Molecular recognition of a Vibrio ABC transporter by a helical minibinder

The target was a Vibrio protein described as an ABC transporter, of which the sequence studied may be a single domain. Its binding site was a largely helical surface, nonpolar in the middle and bordered by charged side chains and the two ends of the chain.

Target sequence: MDKQVAMCVLRERKQKAFDEVCHTFRATENMTNIANQAGMSPTMLRNKLNPEQPHVLSPVELLLITKASGNHTLINSLLLDL

Starting binder, 93 residues: DEEAKDLVEFFIELAKSIKAYISANFPSADPEEAETLLDNLIAMKFFFEEFLEEMEDLDEELYEVLKKEYKEFAKEVKKFEKKVEKKIEEEEK

Predicted starting complex, target first:
């Protein structure tokens, strides 16, 4: 009742802001370095950050790329009203 | 294994940072701002639940650590909800 609904609620509340930050993150961060540290291919990371693709970052994946980049804009766009 | 432990520690620090943000902003918050801070904390609770479920599949030992932390976090959310209700009522008087 919880896992799919909770992420959907977060995405629905912040979808536009999150999509914009994904676009910026893709454009400004080193996808190869971050993907390697997060244990995914650079192509998969780019796809998961593309609002036009049906891909979703899992909580673990989001935390990994935040930790690897030091760039908190993705997670902040979901959790804070900034 | 070591990576998973580091990630859990990172997450716990993130939760602490969000709580610190809320604590810093609540005293001066008007009712609307206070409700926004509660929404931020509730959003973190949802994320915590999703992370906890994912960790159950990845590492049972770390999952149990997170589950204990989650129970305490959820109690803090409930306490904060009451503080927000009080602030709204006091400002209406």
């Amino acid at each position: 009742m919880d896992k799919q609904v909770a992420m959907c609620v977060l995405r629905e509340r912040k979808q536009k802001a999150f999509d914009e930050v994904c676009h910026t993150f893709r454009a400004t961060e080193n996808m190869t370095n971050i993907a390697n540290q997060a244990g995914m291919s650079p192509t998969m990371l780019r796809n998961k950050l593309n609002p036009e693709q049906p891909h979703v970052l899992s909580p673990v994946e989001l935390l990994l790329i935040t930790k690897a980049s030091g760039n908190h804009t993705l997670i902040n766009s979901l959790l804070l009203d900034l | 294994d070591e990576e998973a432990k580091d990630l859990v520690e990172f997450f716990i620090e993130l939760a602490k940072s969000i709580k610190a943000y809320i604590s810093a902003n609540f005293p001066s918050a008007d009712p609307e701002e206070a409700e926004t801070l509660l929404d931020n904390l509730i959003a973190m609770k949802f994320f915590f639940e999703e992370f906890l479920e994912e960790m159950e599949d990845l590492d049972e030992e770390l999952y149990e650590v997170l589950k204990k932390e989650y129970k305490e976090f959820a109690k803090e959310v409930k306490k904060f909800e009451k503080k927000v209700e009080k602030k709204i009522e006091e400002e209406e008087k």

All structures here were modeled, so every effect on binding is a prediction and not a measurement.

The binder presented two helices. From the first, L7, F10, F11 and L14 covered a target patch comprising V60, L63, L64, T66, K67 and I75, while Y21 met target L80. From the second, T36, N40 and A43 lay along target L79 to D81, F47 and F51 rested around target P59 and L63, and E54 hydrogen-bonded to target S58 and the backbone of V60. Each variant was made from, and compared with, the best design so far, called the incumbent.

Modeling suggested that E50A, in the binder's second helix, enhanced recognition of the target. The glutamate had only grazed target P59, and the alanine made similarly light contact with K3, A6 and P59. These contacts explained little, although alanine favors helices and may have spared the interface the cost of partly burying an unpaired charge. The variant became the incumbent.

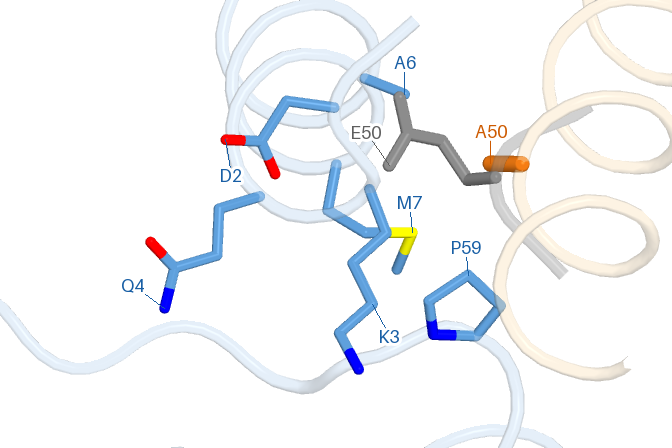
E50A near target K3, A6 and P59, with the old side chain in gray, the new one in orange and target residues in blue. Here and below, any dashes link polar atoms that lie close in one sampled model; the text goes by what most predictions agree on, which may be fewer bonds.

The predicted interaction between the target and the N40D variant was essentially unaffected. In the second helix, the asparagine had rested against target L80. The aspartate kept that contact, formed a salt bridge with target R13, and met D81 through packing and a hydrogen bond to its backbone. Binder D39 and A43 also engaged R13. However, the new carboxylate sat close to that of D81, and repulsion may have canceled the gains. N40 was retained.

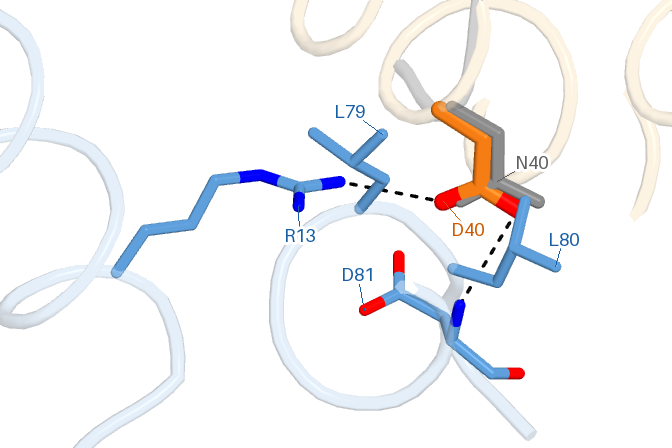
N40D with target R13, L79, L80 and D81.

Judged against the incumbent, the F10I variant's computed hold on the target was looser. From the first helix, the phenylalanine had spanned target L63, T66 and K67, whereas isoleucine reached only L63 and K67, and binder F11 lost its contact with L63. New contacts from binder E3 to target L64 and from binder D6 to target K67, including a salt bridge, did not compensate. A shorter, branched side chain seemed a poor substitute for the broad ring, and F10 stayed.

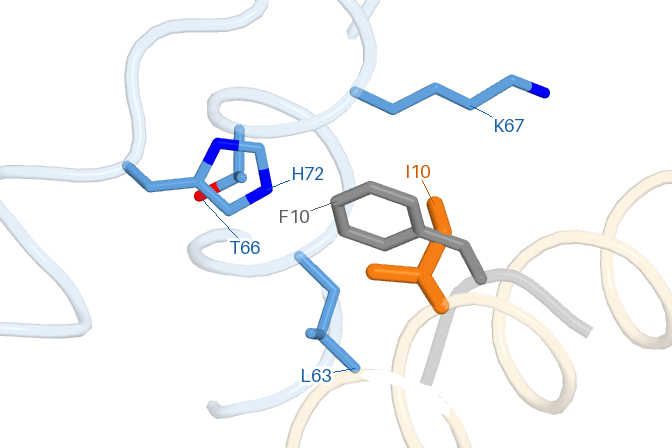
F10I with target L63, T66, K67 and H72.

For predicted binding, D39S was inconsequential. This second-helix aspartate had lain at the limit of contact with target R13, and the serine made both backbone and side-chain hydrogen bonds to it. Binder A50 and E53 also engaged target K3. Hydrogen bonds at an interface's edge compete with water, which may be why these brought no advantage. The replacement was not adopted.

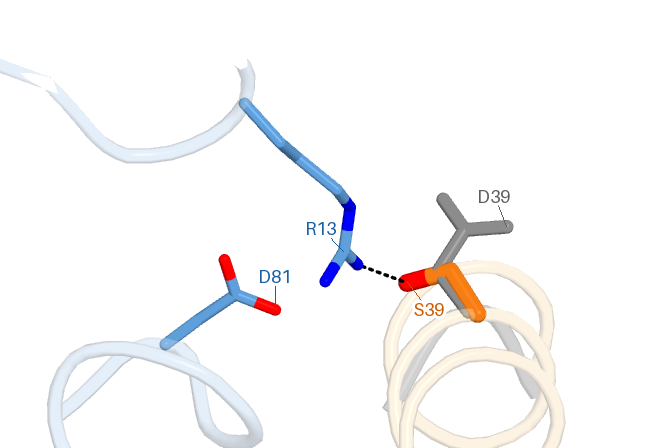
D39S with target R13 and D81.

Binding under F47V was predicted to be severely impaired. In the middle of the second helix, F47 had touched target M7, L10, P59, L62, L63, I75 and L79, bridging nonpolar residues far apart in sequence. With valine, the binder could not be placed reliably on the target. So small a side chain probably left this hydrophobic pocket unfilled, and F47 was kept.

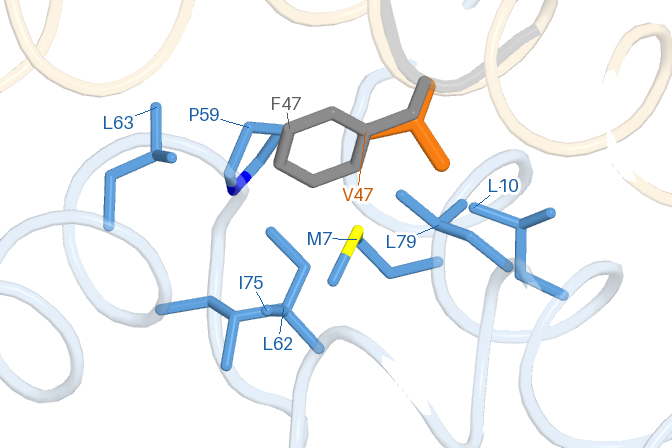
F47V laid onto the earlier design's pose, with target M7, L10, P59, L62, L63, I75 and L79.

The calculation for N25L indicated improved binding. Neither asparagine nor leucine at this first-helix position made lasting contact with the target. Elsewhere, binder D39 gained a backbone hydrogen bond to target R13 and binder N40 a hydrogen bond to target D81, while binder F10 lost touch with target L63. Leucine suits a helix better than asparagine and may have steadied the binder's fold, but the contacts did not establish a cause. The incumbent now carried E50A/N25L.

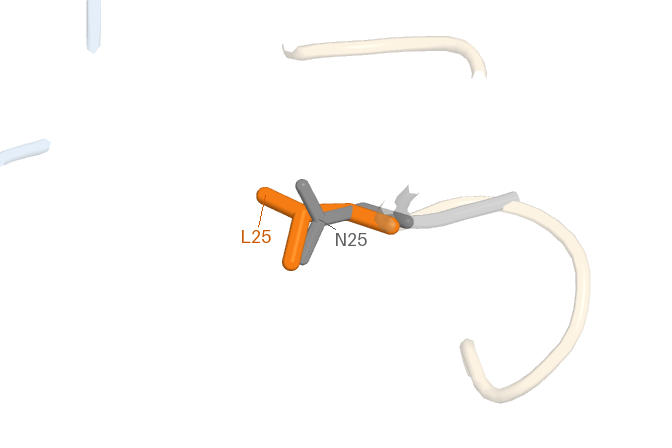
N25L, with no target residue close enough to be drawn.

Modeling suggested that D39S, made on this new background, did not affect recognition. Here the aspartate had a backbone hydrogen bond and a salt bridge to target R13, but also lay near the like charge of target D81. Serine preserved the backbone bond, exchanged the salt bridge for a hydrogen bond and removed the repulsion. Loss and relief appeared to balance, and D39 remained.

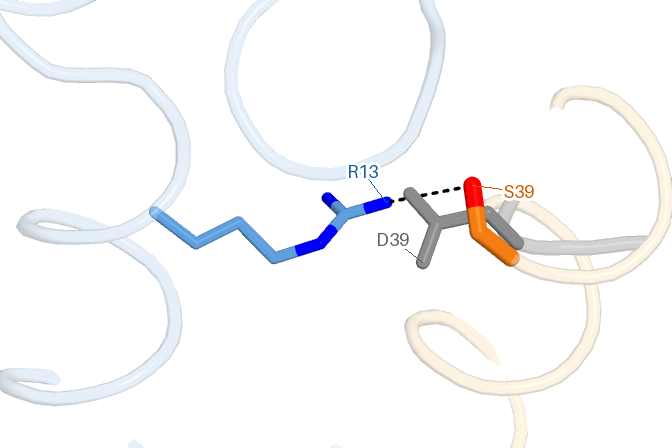
D39S with target R13.

The modeled interaction between the target and the F10L variant suffered greatly. In the incumbent, the ring lay against target T66, K67 and H72, and with leucine no dependable binding arrangement emerged. As with isoleucine, hydrophobicity alone did not suffice, which suggested that the reach and flat face of phenylalanine mattered. The variant was discarded.

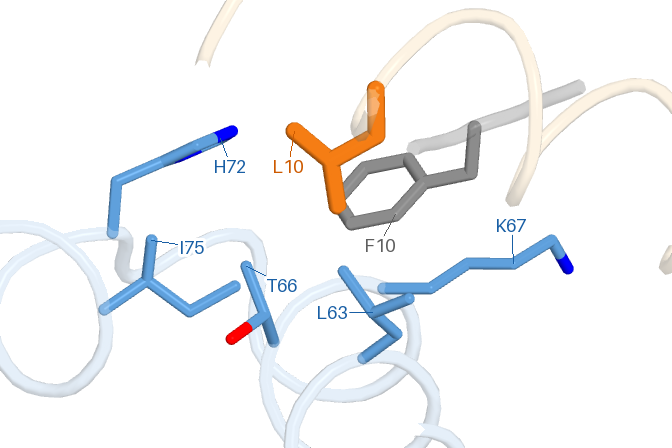
F10L with target L63, T66, K67, H72 and I75.

Against the incumbent, the E2N variant's predicted hold was neither firmer nor looser. At the start of the binder's first helix, both side chains stayed clear of the target, and the only new contact was between binder E53 and target M1. Removing a charge so far from the site apparently mattered little, and the glutamate was left in place.

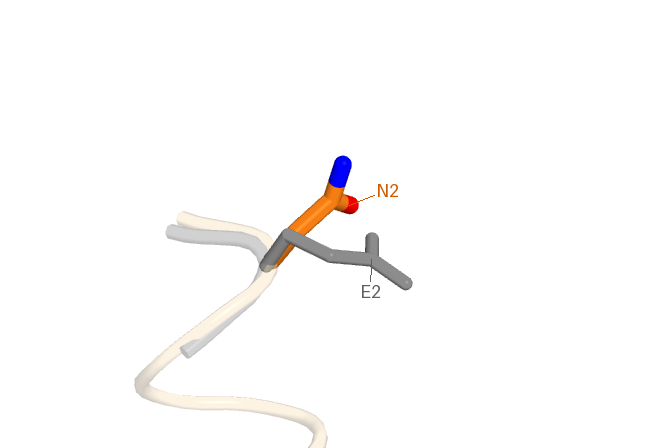
E2N, with no target residue near enough to be shown.

For computed binding, M55Y was very harmful. The methionine, in the second helix, had only brushed target V60, yet the tyrosine variant gave no trustworthy complex. So slight a contact did not explain the loss. A rigid aromatic ring may have crowded the binder's own helices or disturbed its neighbors F51 and E54, both of which met V60. M55 was retained.

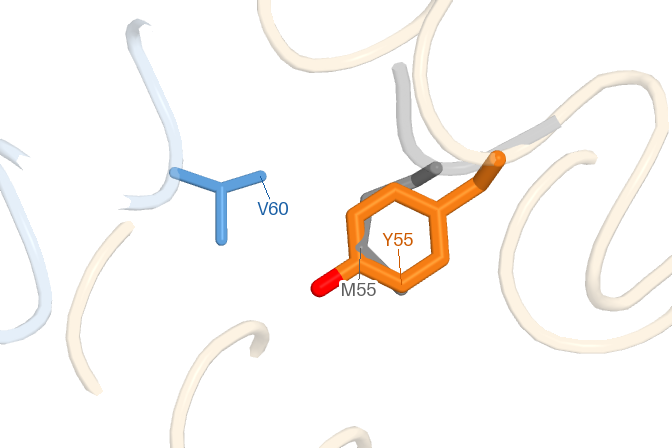
M55Y with target V60.

Binding under E53A was predicted to be preserved. The glutamate, in the second helix, had sat near the negative charge of target D2. Alanine removed that pairing and just reached target M1, while binder F10 regained contact with target L63. The repulsion had probably been weak, as is common beside a chain end exposed to water. The incumbent stood.

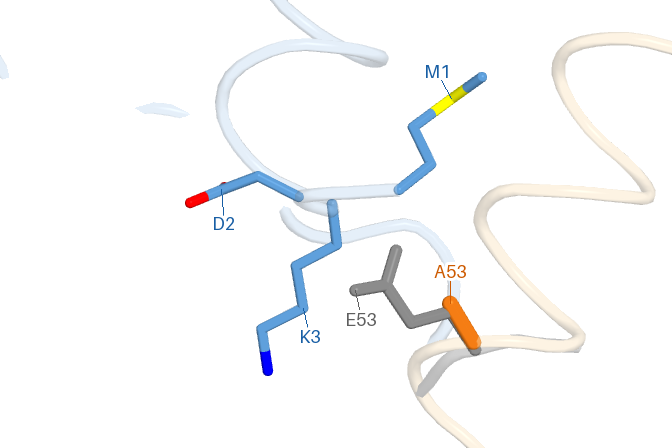
E53A with target M1, D2 and K3.

The calculation for A43S indicated impaired binding. The second-helix alanine had fitted against target L79. Serine held that contact and added a hydrogen bond to target R13, but the backbone bond from binder D39 to R13 and the bond from binder N40 to target D81 both disappeared. The hydroxyl may have been unwelcome beside a leucine, or may have drawn R13 out of position. A43 was kept.

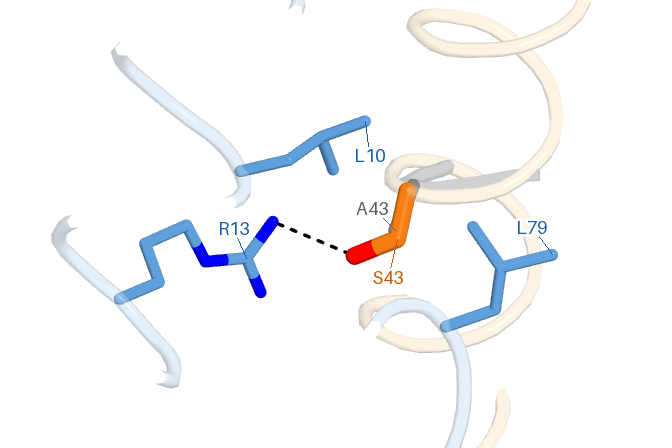
A43S with target L10, R13 and L79.

Modeling suggested that F10D strongly hindered recognition. The ring's contacts with target T66, K67 and H72 gave way to a complex too uncertain to interpret. Although aspartate could in principle have paired with the lysine, it offered almost no nonpolar surface, and this patch seemed to depend on coverage more than on complementary charge. The variant was set aside.

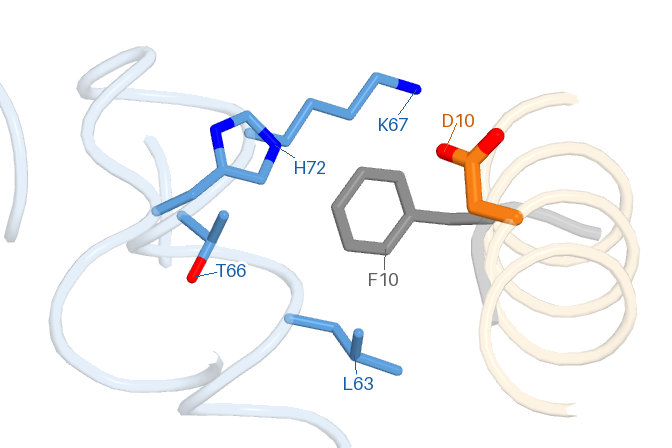
F10D with target L63, T66, K67 and H72.

The predicted interaction between the target and the F47V variant, now made with N25L present, again suffered badly. Phenylalanine had occupied the same pocket, from target M7 and L10 across to I75 and L79, and valine again left the binder without a credible placement. Whatever N25L contributed evidently could not make up for this central ring, so F47 stayed.

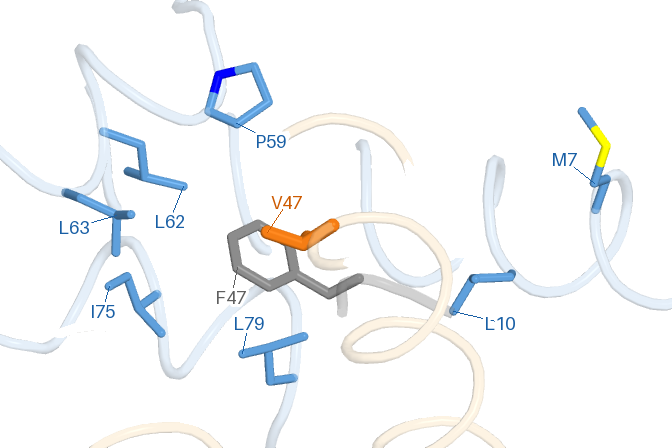
F47V with target M7, L10, P59, L62, L63, I75 and L79.

Compared with the incumbent, the E53H variant's computed hold was about as firm. Like alanine, histidine relieved the like-charge pairing with target D2 and made only glancing contact with target M1. Acidic, small and aromatic side chains had thus fared alike, consistent with a peripheral position. E53 was retained.

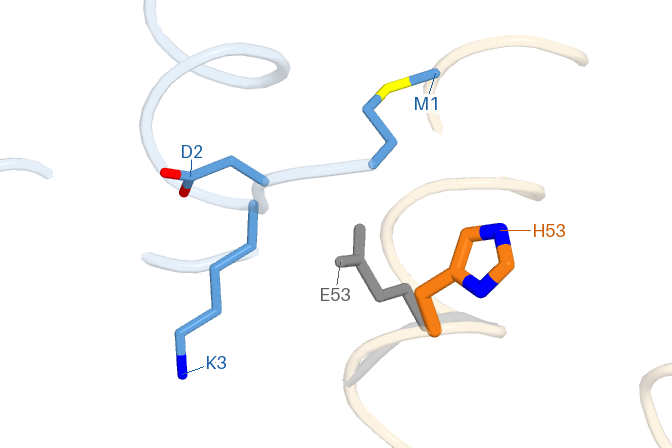
E53H with target M1, D2 and K3.

For predicted binding, F10Q was highly detrimental. Where the ring had lain across target T66, K67 and H72, glutamine yielded no reliable bound structure. This neutral side chain was longer than aspartate and well able to form hydrogen bonds, so the common shortcoming at this position was more plausibly the missing ring than any particular charge. The incumbent was unchanged.

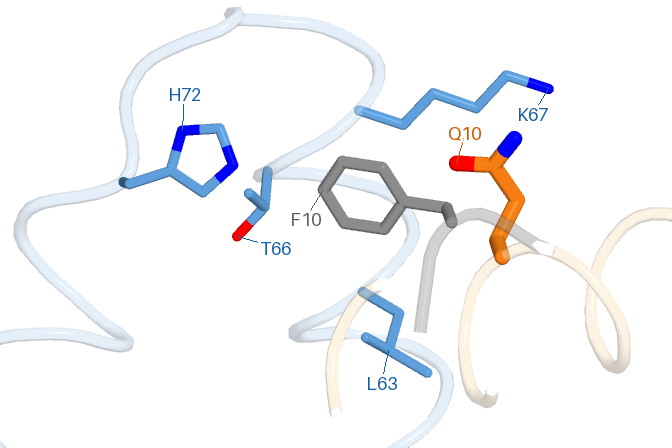
F10Q with target L63, T66, K67 and H72.

Binding under M55W was expected to be greatly impaired. Methionine's marginal contact with target V60 again offered no explanation, and the tryptophan variant could not be positioned with any certainty. Taken with tyrosine, the result suggested that this position had room for a slender, flexible chain but not for a bulky ring. M55 remained.

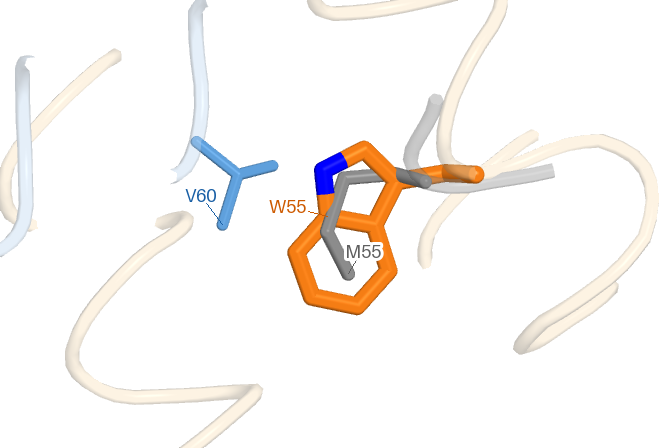
M55W with target V60.

The best design overall was therefore E50A/N25L. Its predicted binding was far better than that of the starting binder, and its interface was modeled with confidence.

Final binder sequence: DEEAKDLVEFFIELAKSIKAYISALFPSADPEEAETLLDNLIAMKFFFEAFLEEMEDLDEELYEVLKKEYKEFAKEVKKFEKKVEKKIEEEEK

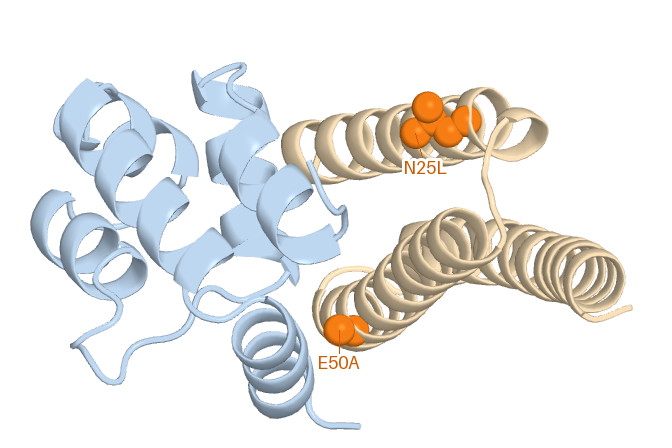
The whole final complex, with the target in pale blue, the binder in pale orange and the side chains at replacements N25L and E50A as orange spheres.

For this target, the predictions favored a hydrophobic interface anchored by two binder phenylalanines: F47 in the pocket of target M7, L10, P59, L62, L63, I75 and L79, and F10 across target T66, K67 and H72. Binder L7, F11, L14, Y21, F46 and F51 extended the nonpolar surface, with F46 covering target M1, A6, V9 and L10, while binder E54 bridged to target K3 and hydrogen-bonded to S58 and the V60 backbone. These supporting positions were never varied, so their importance was inferred from contacts alone.

The predictions also favored small nonpolar side chains at binder positions 43 and 50, leucine over asparagine at 25, outside the interface, and methionine at 55. Binder positions 2, 39, 40 and 53 tolerated the replacements tried, and extra polar bonds around target R13 did not in themselves improve predicted binding. The changes to avoid were smaller or polar side chains at 10, shrinking the ring at 47, a hydroxyl at 43 and large aromatics at 55.